Antibody Fv variants against the sulfur relay protein TusB/DsrH

A phenylalanine on a strand, set among loops and helices that carry several lysines, marks this site on TusB/DsrH, a sulfur relay protein from Pasteurellaceae. Nothing here is measured: structures and binding effects alike are computed.

Target sequence: MLYTLSKAQYDLNELTPILAQITENDALVLWQDGVLLAVKYPQLFTKISHLFILTNDIEARGLSPLFKSITLTEFVKITETFYPQVAL

Starting Fv: VH: QVQLVQSGAEVKKPGSSVKVSCKASGYTFNNYAISWVRQAPGQGLEWMGRILISFGITNYAQKFQGRVTITADKSTSTAYMELSSLRSEDTAVYYCARQPPFENTDDNEEYWGQGTTVTVSS VL: QSVLTQPPSASGTPGQRVTISCSGSSSILEFYLFNWYQQLPGTAPKLLIYDNNKRPRGVPDRFSGSKSGTSASLAISGLQSEDEADYYCAAQLNNGTSEVFGGGIKLTVL

Computed backbone of the complex, before any changes:
Amino acid sequence: MLYTLSKAQYDLNELTPILAQITENDALVLWQDGVLLAVKYPQLFTKISHLFILTNDIEARGLSPLFKSITLTEFVKITETFYPQVAL
Amino acid sequence: QVQLVQSGAEVKKPGSSVKVSCKASGYTFNNYAISWVRQAPGQGLEWMGRILISFGITNYAQKFQGRVTITADKSTSTAYMELSSLRSEDTAVYYCARQPPFENTDDNEEYWGQGTTVTVSS
Amino acid sequence: QSVLTQPPSASGTPGQRVTISCSGSSSILEFYLFNWYQQLPGTAPKLLIYDNNKRPRGVPDRFSGSKSGTSASLAISGLQSEDEADYYCAAQLNNGTSEVFGGGIKLTVL
């Protein structure tokens, strides 16, 4: 399954249990404003097996990625490997 | 000067446990991870697990899940790896290594301990 | 069934270029970074290349790394006798929270 986070702010009490359901057969992509979560709360993502950050969104915000960043082309390939998609 | 100094060689019987220490100096211990890698005689490197010291979060290779415990003592800047239910196949040199806590950091200098030989024999 | 497969040995002569390979078994490795380690006899491993193609401080520029799909390569130009060592590729898996090593390749300088 492919999970995506696109917002800068989530209720961590609601988000944390959802992230705990993510397995090694799933992936999580942070994109748009969601890339800010990796900088603000890196500890939320340390046990996610396949975590990716969209490079364009990190660079547009002047951020340095702490986690693996991917191009839009790579993101398309990830959607072909991990499905269905769940936007959080 | 960054140093990782490991405890001395050990001889163990099958079914027992071993706990190897790794004392760090020359840097801020809490800002890094410590990983553990072993190498059996004449064999390649095998990753065992790591600890993110500031968060107390551990990750273990599936092969060692349930037998390995990695801990750290912040007050002494010392990491530990304990391997239980020892078998002859666990005879190896065990290394600790300092690594950045997260992927894609600019600080990718790695420092390794000298290795600890563990021999499991009856 | 290794995640990363390396040939067991390679050889070269002083002054020449040698390329050693590492093959990944899983398509997910397309999205992950590779490291290379050098291990001289009787010593701990040393990080030689990180993040596919970057050199740590103090590693000569005659060592270079590259990645193609799920495979990685280490090139050593201007081969020297002191380059005789074991070389391990590694992949940073699970968002860098784990690492897997290839089986290693013994490089002999003739």
């Amino acid at each position: 399954m492919l999970y995506t986070l696109s917002k800068a702010q989530y209720d961590l009490n609601e988000l944390t249990p959802i992230l705990a359901q993510i397995t090694e057969n799933d992936a999580l992509v942070l994109w748009q404003d969601g890339v800010l979560l990796a900088v603000k709360y890196p500890q939320l993502f340390t046990k996610i097996s396949h975590l990716f950050i969209l490079t364009n969104d990190i660079e547009a915000r002047g951020l340095s990625p702490l986690f693996k960043s991917i191009t839009l082309t790579e993101f398309v390939k990830i959607t072909e490997t991990f499905y269905p998609q769940v936007a959080l | 000067q960054v140093q990782l100094v490991q405890s001395g060689a050990e001889v163990k019987k099958p079914g027992s446990s071993v706990k190897v220490s790794c004392k760090a100096s020359g840097y801020t211990f809490n800002n890094y991870a410590i990983s553990w890698v072993r190498q059996a005689p004449g064999q390649g490197l095998e990753w065992m697990g790591r600890i993110l010291i500031s968060f107390g979060i551990t990750n273990y290779a599936q092969k060692f899940q349930g037998r390995v415990t990695i801990t750290a003592d912040k007050s002494t800047s010392t990491a530990y790896m304990e391997l239980s239910s020892l078998r002859s196949e666990d005879t190896a040199v065990y290394y600790c290594a300092r690594q950045p806590p997260f992927e894609n950091t600019d600080d990718n200098e790695e420092y390794w301990g000298q290795g600890t030989t563990v021999t499991v024999s009856s | 069934q290794s995640v990363l497969t390396q040939p067991p040995s390679a050889s070269g002569t002083p002054g020449q270029r040698v390329t050693i390979s590492c093959s990944g078994s899983s398509s997910i490795l397309e999205f992950y970074l590779f490291n290379w380690y050098q291990q001289l006899p009787g010593t701990a491993p040393k990080l030689l290349i990180y993040d596919n193609n970057k050199r740590p401080r103090g590693v000569p520029d005659r060592f270079s790394g590259s990645k193609s799909g799920t495979s990685a390569s280490l090139a050593i130009s201007g081969l020297q006798s002191e380059d005789e060592a074991d070389y391990y590729c590694a992949a940073q898996l699970n968002n860098g929270t784990s690492e897997v090593f290839g089986g290693g390749i013994k490089l002999t300088v003739l």

HC and LC denote the binder's heavy and light chains, each numbered sequentially. Every variant is compared with the baseline, the best design up to that point.

1. Were the binder to take on LC E30I, the predicted result would be weaker binding. The CDR-L1 glutamate forms a salt bridge with target K77, which isoleucine cannot make. Losing it is the likely cost, although the variant cannot be placed reliably on the target. The start remains the baseline.

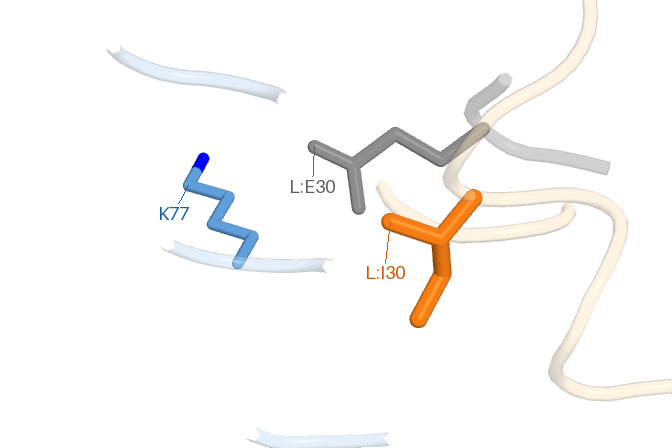
LC E30I beside target K77, with the old side chain gray, the new one orange and target residues blue. Each close-up shows one of several predicted models, with close polar atoms joined by dashes; the text goes by what most predictions agree on, which may be fewer bonds.

2. The thing to know about LC Y32N is that it weakens the modelled interaction. This CDR-L1 tyrosine rests against target F52 and hydrogen-bonds to target H50 and the S49 backbone. The variant's pose is uncertain, but asparagine probably lacks the ring's reach and surface. Tyrosine stays.

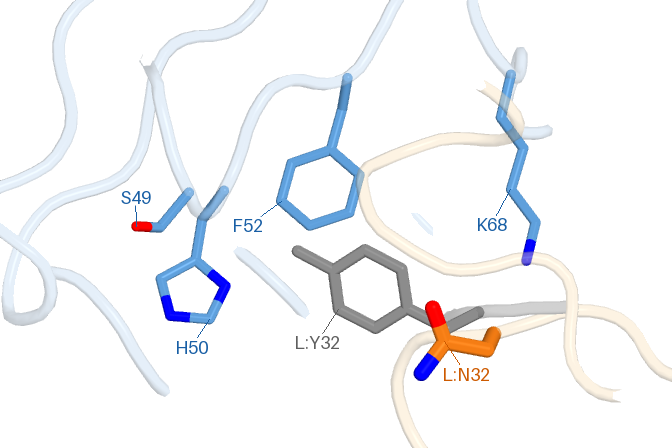
LC Y32N with target S49, H50, F52 and K68.

3. Predicted binding, given LC L93P, rises. The CDR-L3 leucine has no consistent contact, whereas proline lies against target S49. LC N94 gains a hydrogen bond to the target L51 backbone and HC F55 meets target T46, though LC Y32 loses its bonds to target S49 and H50. Proline may restrain the loop in a suitable shape. It joins the baseline.

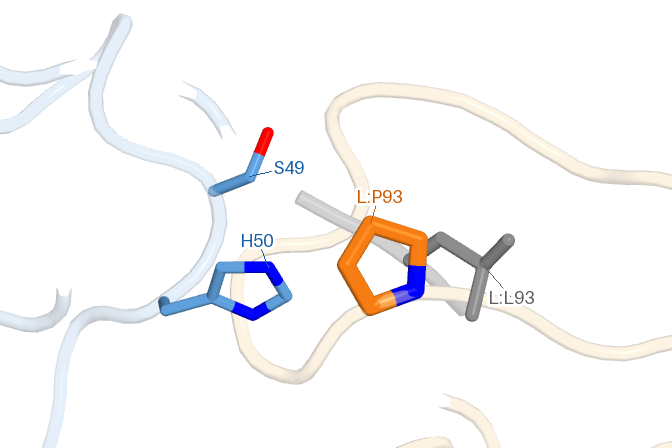
LC L93P with target S49 and H50.

4. The interaction made by the HC F102L variant keeps roughly the baseline's computed strength. In CDR-H3, phenylalanine sits against target L66 and F67, which leucine only grazes. New packing and a backbone hydrogen bond between HC E103 and target L66 may compensate. The replacement is not kept.

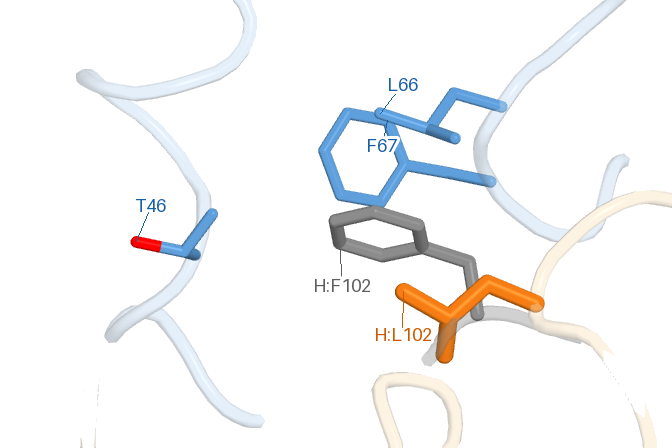
HC F102L with target T46, L66 and F67.

5. Were the binder to take on HC N59D + LC F31D, the expected result would be a large loss of binding. HC N59 merely brushes target T46 and K47, while LC F31 covers target K77, I78, T81 and F82 at a helix end. No dependable pose emerges. A charge on that largely nonpolar surface seems the likelier fault, but neither replacement is tested alone. Both are dropped.

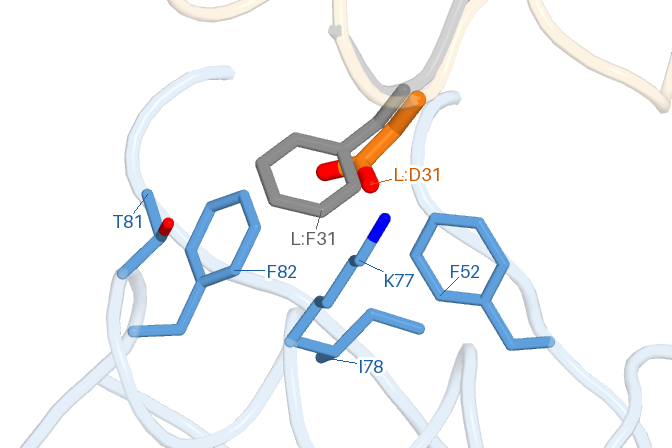
LC F31D, laid onto the earlier design's pose, with target F52, K77, I78, T81 and F82.

6. The point about LC I28L + LC N94Y is that the pair strengthens the predicted interaction. The pose shifts, and LC 28 keeps target H50 while trading F82 for E24. At LC 94, asparagine touches target F52 and bonds to the L51 backbone; tyrosine spreads across target F52, K68, S69 and I70, hydrogen-bonding to E74 and the K68 backbone. A ring with a polar tip plausibly suits this mixed surface, though the credit cannot be divided. Both enter the baseline.

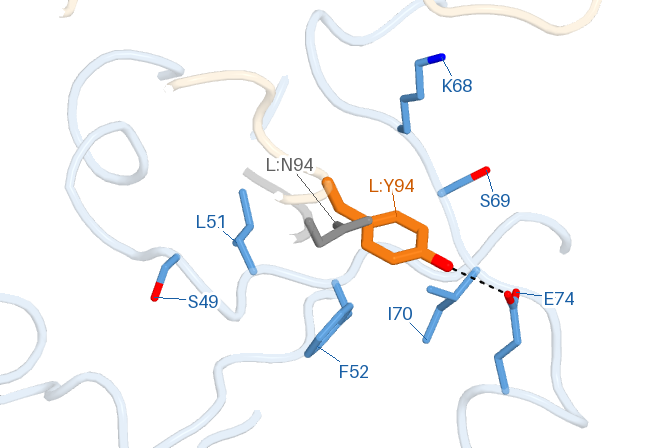
LC N94Y with target S49, L51, F52, K68, S69, I70 and E74.

7. Modelled binding, given LC L33E, drops sharply. Leucine lies along target K68, and glutamate forms a salt bridge with it, while HC contacts rearrange. The contacts do not readily explain so large a loss. Perhaps the bridge fails to repay the cost of stripping water from a carboxylate. Leucine stays.

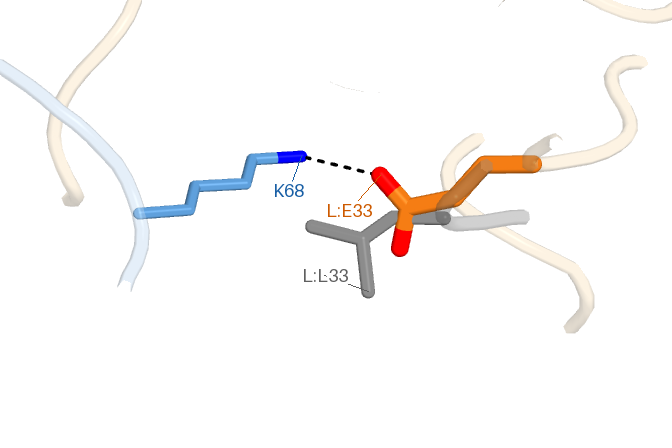
LC L33E with target K68.

8. The interaction made by the HC I57R + LC P93N variant loses predicted strength against the baseline. The CDR-H2 isoleucine touches target Q43 and T46; arginine hydrogen-bonds to T46 but brings its positive charge near target K47. Asparagine retains little of proline's contact with target S49. Repulsion, a looser loop or both could be responsible, and neither replacement is kept.

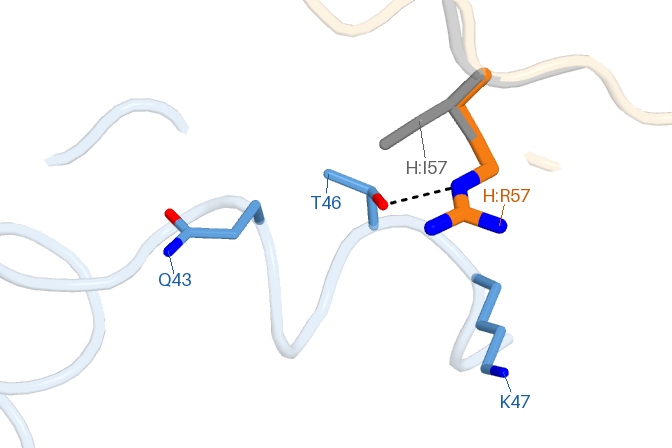
HC I57R, with the old binder laid onto the new pose, beside target Q43, T46 and K47.

9. Were the binder to take on HC F102Y, computed binding would be about the same. Tyrosine keeps phenylalanine's contact with target L66 and adds F67, while the HC E103 hydrogen bond moves from target S64 to S69. Taken with the leucine variant, this suggests tolerance for various bulky side chains. The baseline stands.

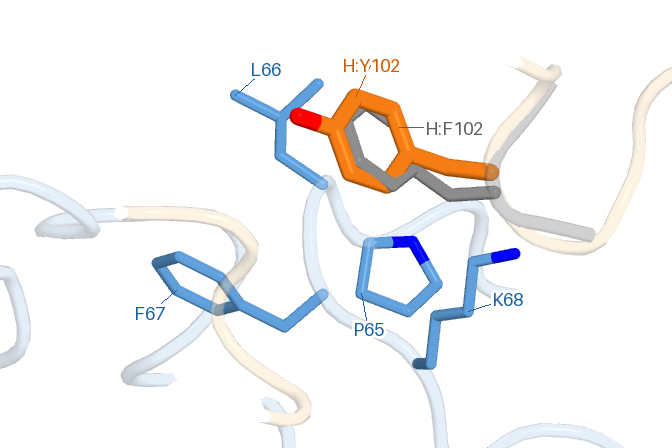
HC F102Y with target P65, L66, F67 and K68.

10. The thing to know about LC F31V + LC N95R is that the pair greatly weakens the predicted interaction. LC F31 spans target F52, K77, I78, T81 and F82. LC N95 hydrogen-bonds to the backbone of target F45 and I48 and nestles against L51 and F67. Valine may be too small and arginine too long, but the pose is unreliable and their effects are not separated. Neither is adopted.

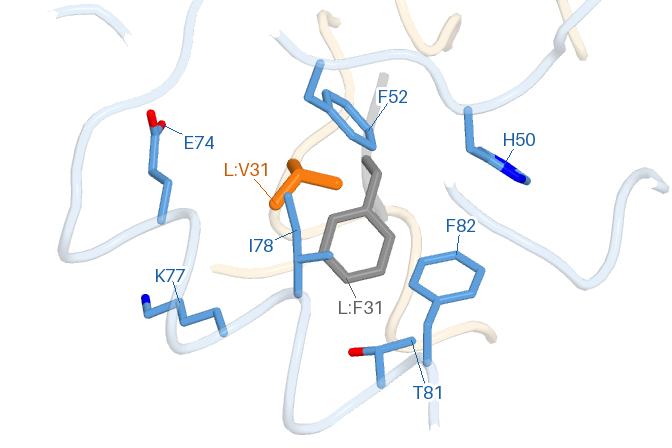
LC F31V with target H50, F52, E74, K77, I78, T81 and F82.

11. Expected binding, given LC P93V + LC N95D, falls steeply. The variant has no trustworthy placement. Valine removes the proline ring beside target S49, and aspartate lacks the amide donor that asparagine can offer the backbone at target F45 and I48. Either change could undermine CDR-L3, and the baseline stands.

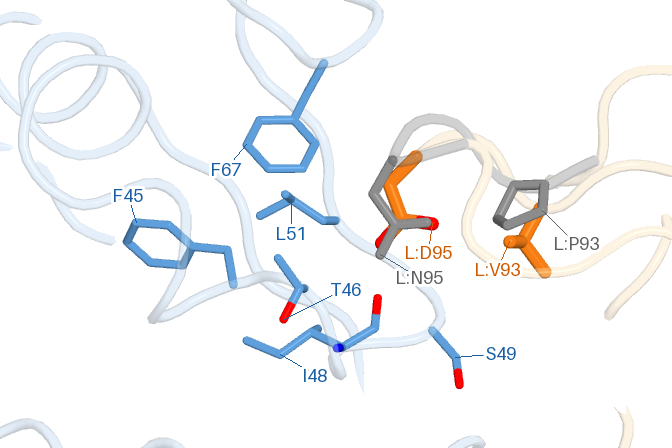
LC P93V + LC N95D with target F45, T46, I48, S49, L51 and F67.

12. The interaction made by the LC L28G variant holds about the baseline's modelled strength. Leucine contacts target E24 and H50, whereas glycine only skims H50, so this side chain apparently contributes little. That hints, without proof, that LC Y94 matters more in variant 6. Leucine is retained.

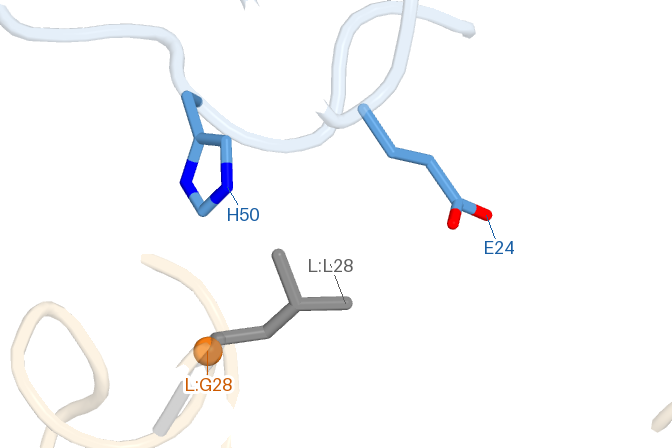
LC L28G with target E24 and H50.

13. Were the binder to take on HC E103L, the prediction would be essentially unchanged binding. Leucine still touches target S64 but gives up glutamate's hydrogen bond to it, which therefore seems dispensable. The baseline keeps glutamate.

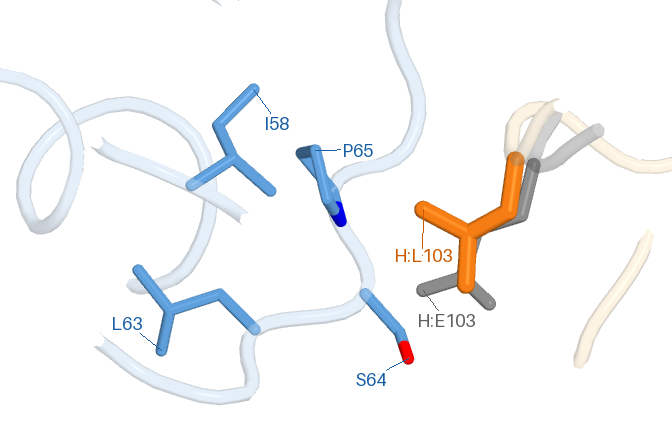
HC E103L with target I58, L63, S64 and P65.

14. The point about HC I57T + HC E103I is that the pair strengthens the computed interaction. At HC 57, isoleucine lies against target Q43 and T46; threonine hydrogen-bonds to T46 and touches K47, as arginine does, but without the charge. HC 103 leaves target S64 for nonpolar contact with L66. HC L52 and F55 also meet target T46, while some CDR-L1 contacts lapse. A closer HC fit may explain the gain, though neither replacement is isolated. Both are carried forward.

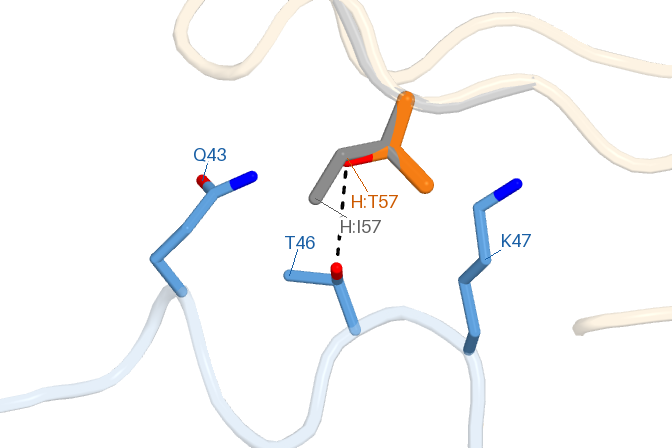
HC I57T, with the old binder laid onto the new pose, beside target Q43, T46 and K47.

15. Predicted binding, given LC P93E, drops a long way. Glutamate touches target S49 as proline does, but LC N95 and T97 lose their hydrogen bonds to that serine. This fits the idea that proline positions its loop neighbors, and it stays.

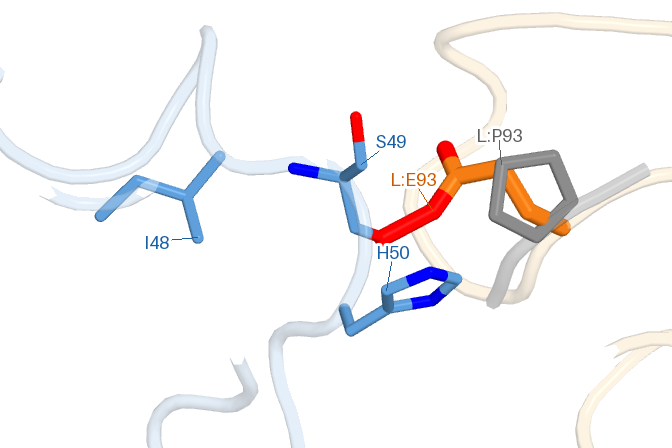
LC P93E with target I48, S49 and H50.

The best design overall is variant 14, carrying HC I57T + HC E103I + LC I28L + LC L93P + LC N94Y. It is predicted to bind far better than the start, with a confidently modelled interface.

Final Fv: VH: QVQLVQSGAEVKKPGSSVKVSCKASGYTFNNYAISWVRQAPGQGLEWMGRILISFGTTNYAQKFQGRVTITADKSTSTAYMELSSLRSEDTAVYYCARQPPFINTDDNEEYWGQGTTVTVSS VL: QSVLTQPPSASGTPGQRVTISCSGSSSLLEFYLFNWYQQLPGTAPKLLIYDNNKRPRGVPDRFSGSKSGTSASLAISGLQSEDEADYYCAAQPYNGTSEVFGGGIKLTVL

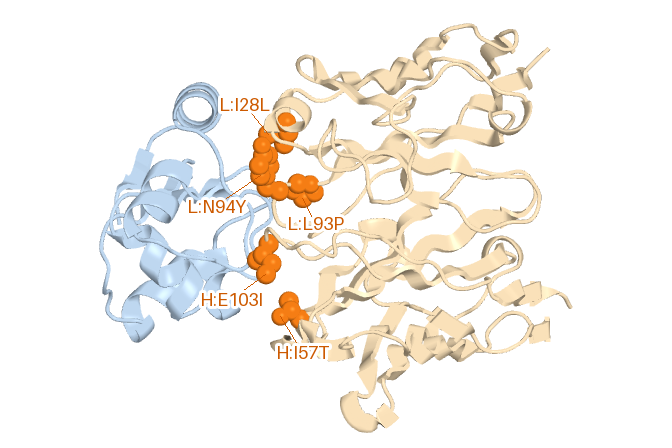
The whole final complex, target pale blue and binder pale orange, with side chains that differ from the start as orange spheres.

The predictions favor an interface carried by CDR-L1 and CDR-L3. Single replacements support proline at LC 93 beside target S49, nonpolar leucine at LC 33 along target K68, and tyrosine at LC 32 by target H50. They also support glutamate at LC 30, although its salt bridge is absent from the final model. Paired replacements suggest aromatic rings at LC 31, over target I78 and F82, and at LC 94, against target F52 and I70, with a neutral amide at LC 95 for the target backbone.

In the HC, the favored combination is a small polar residue at 57 for target T46 and a nonpolar one at 103 for target L66. HC 102 and LC 28 appear tolerant. The predictions argue against replacing the proline, shrinking the CDR-L1 aromatics or placing acids at LC 33 and 93. Less certainly, they disfavor acids at LC 31 and 95, arginine at LC 95, and positive charge beside target K47.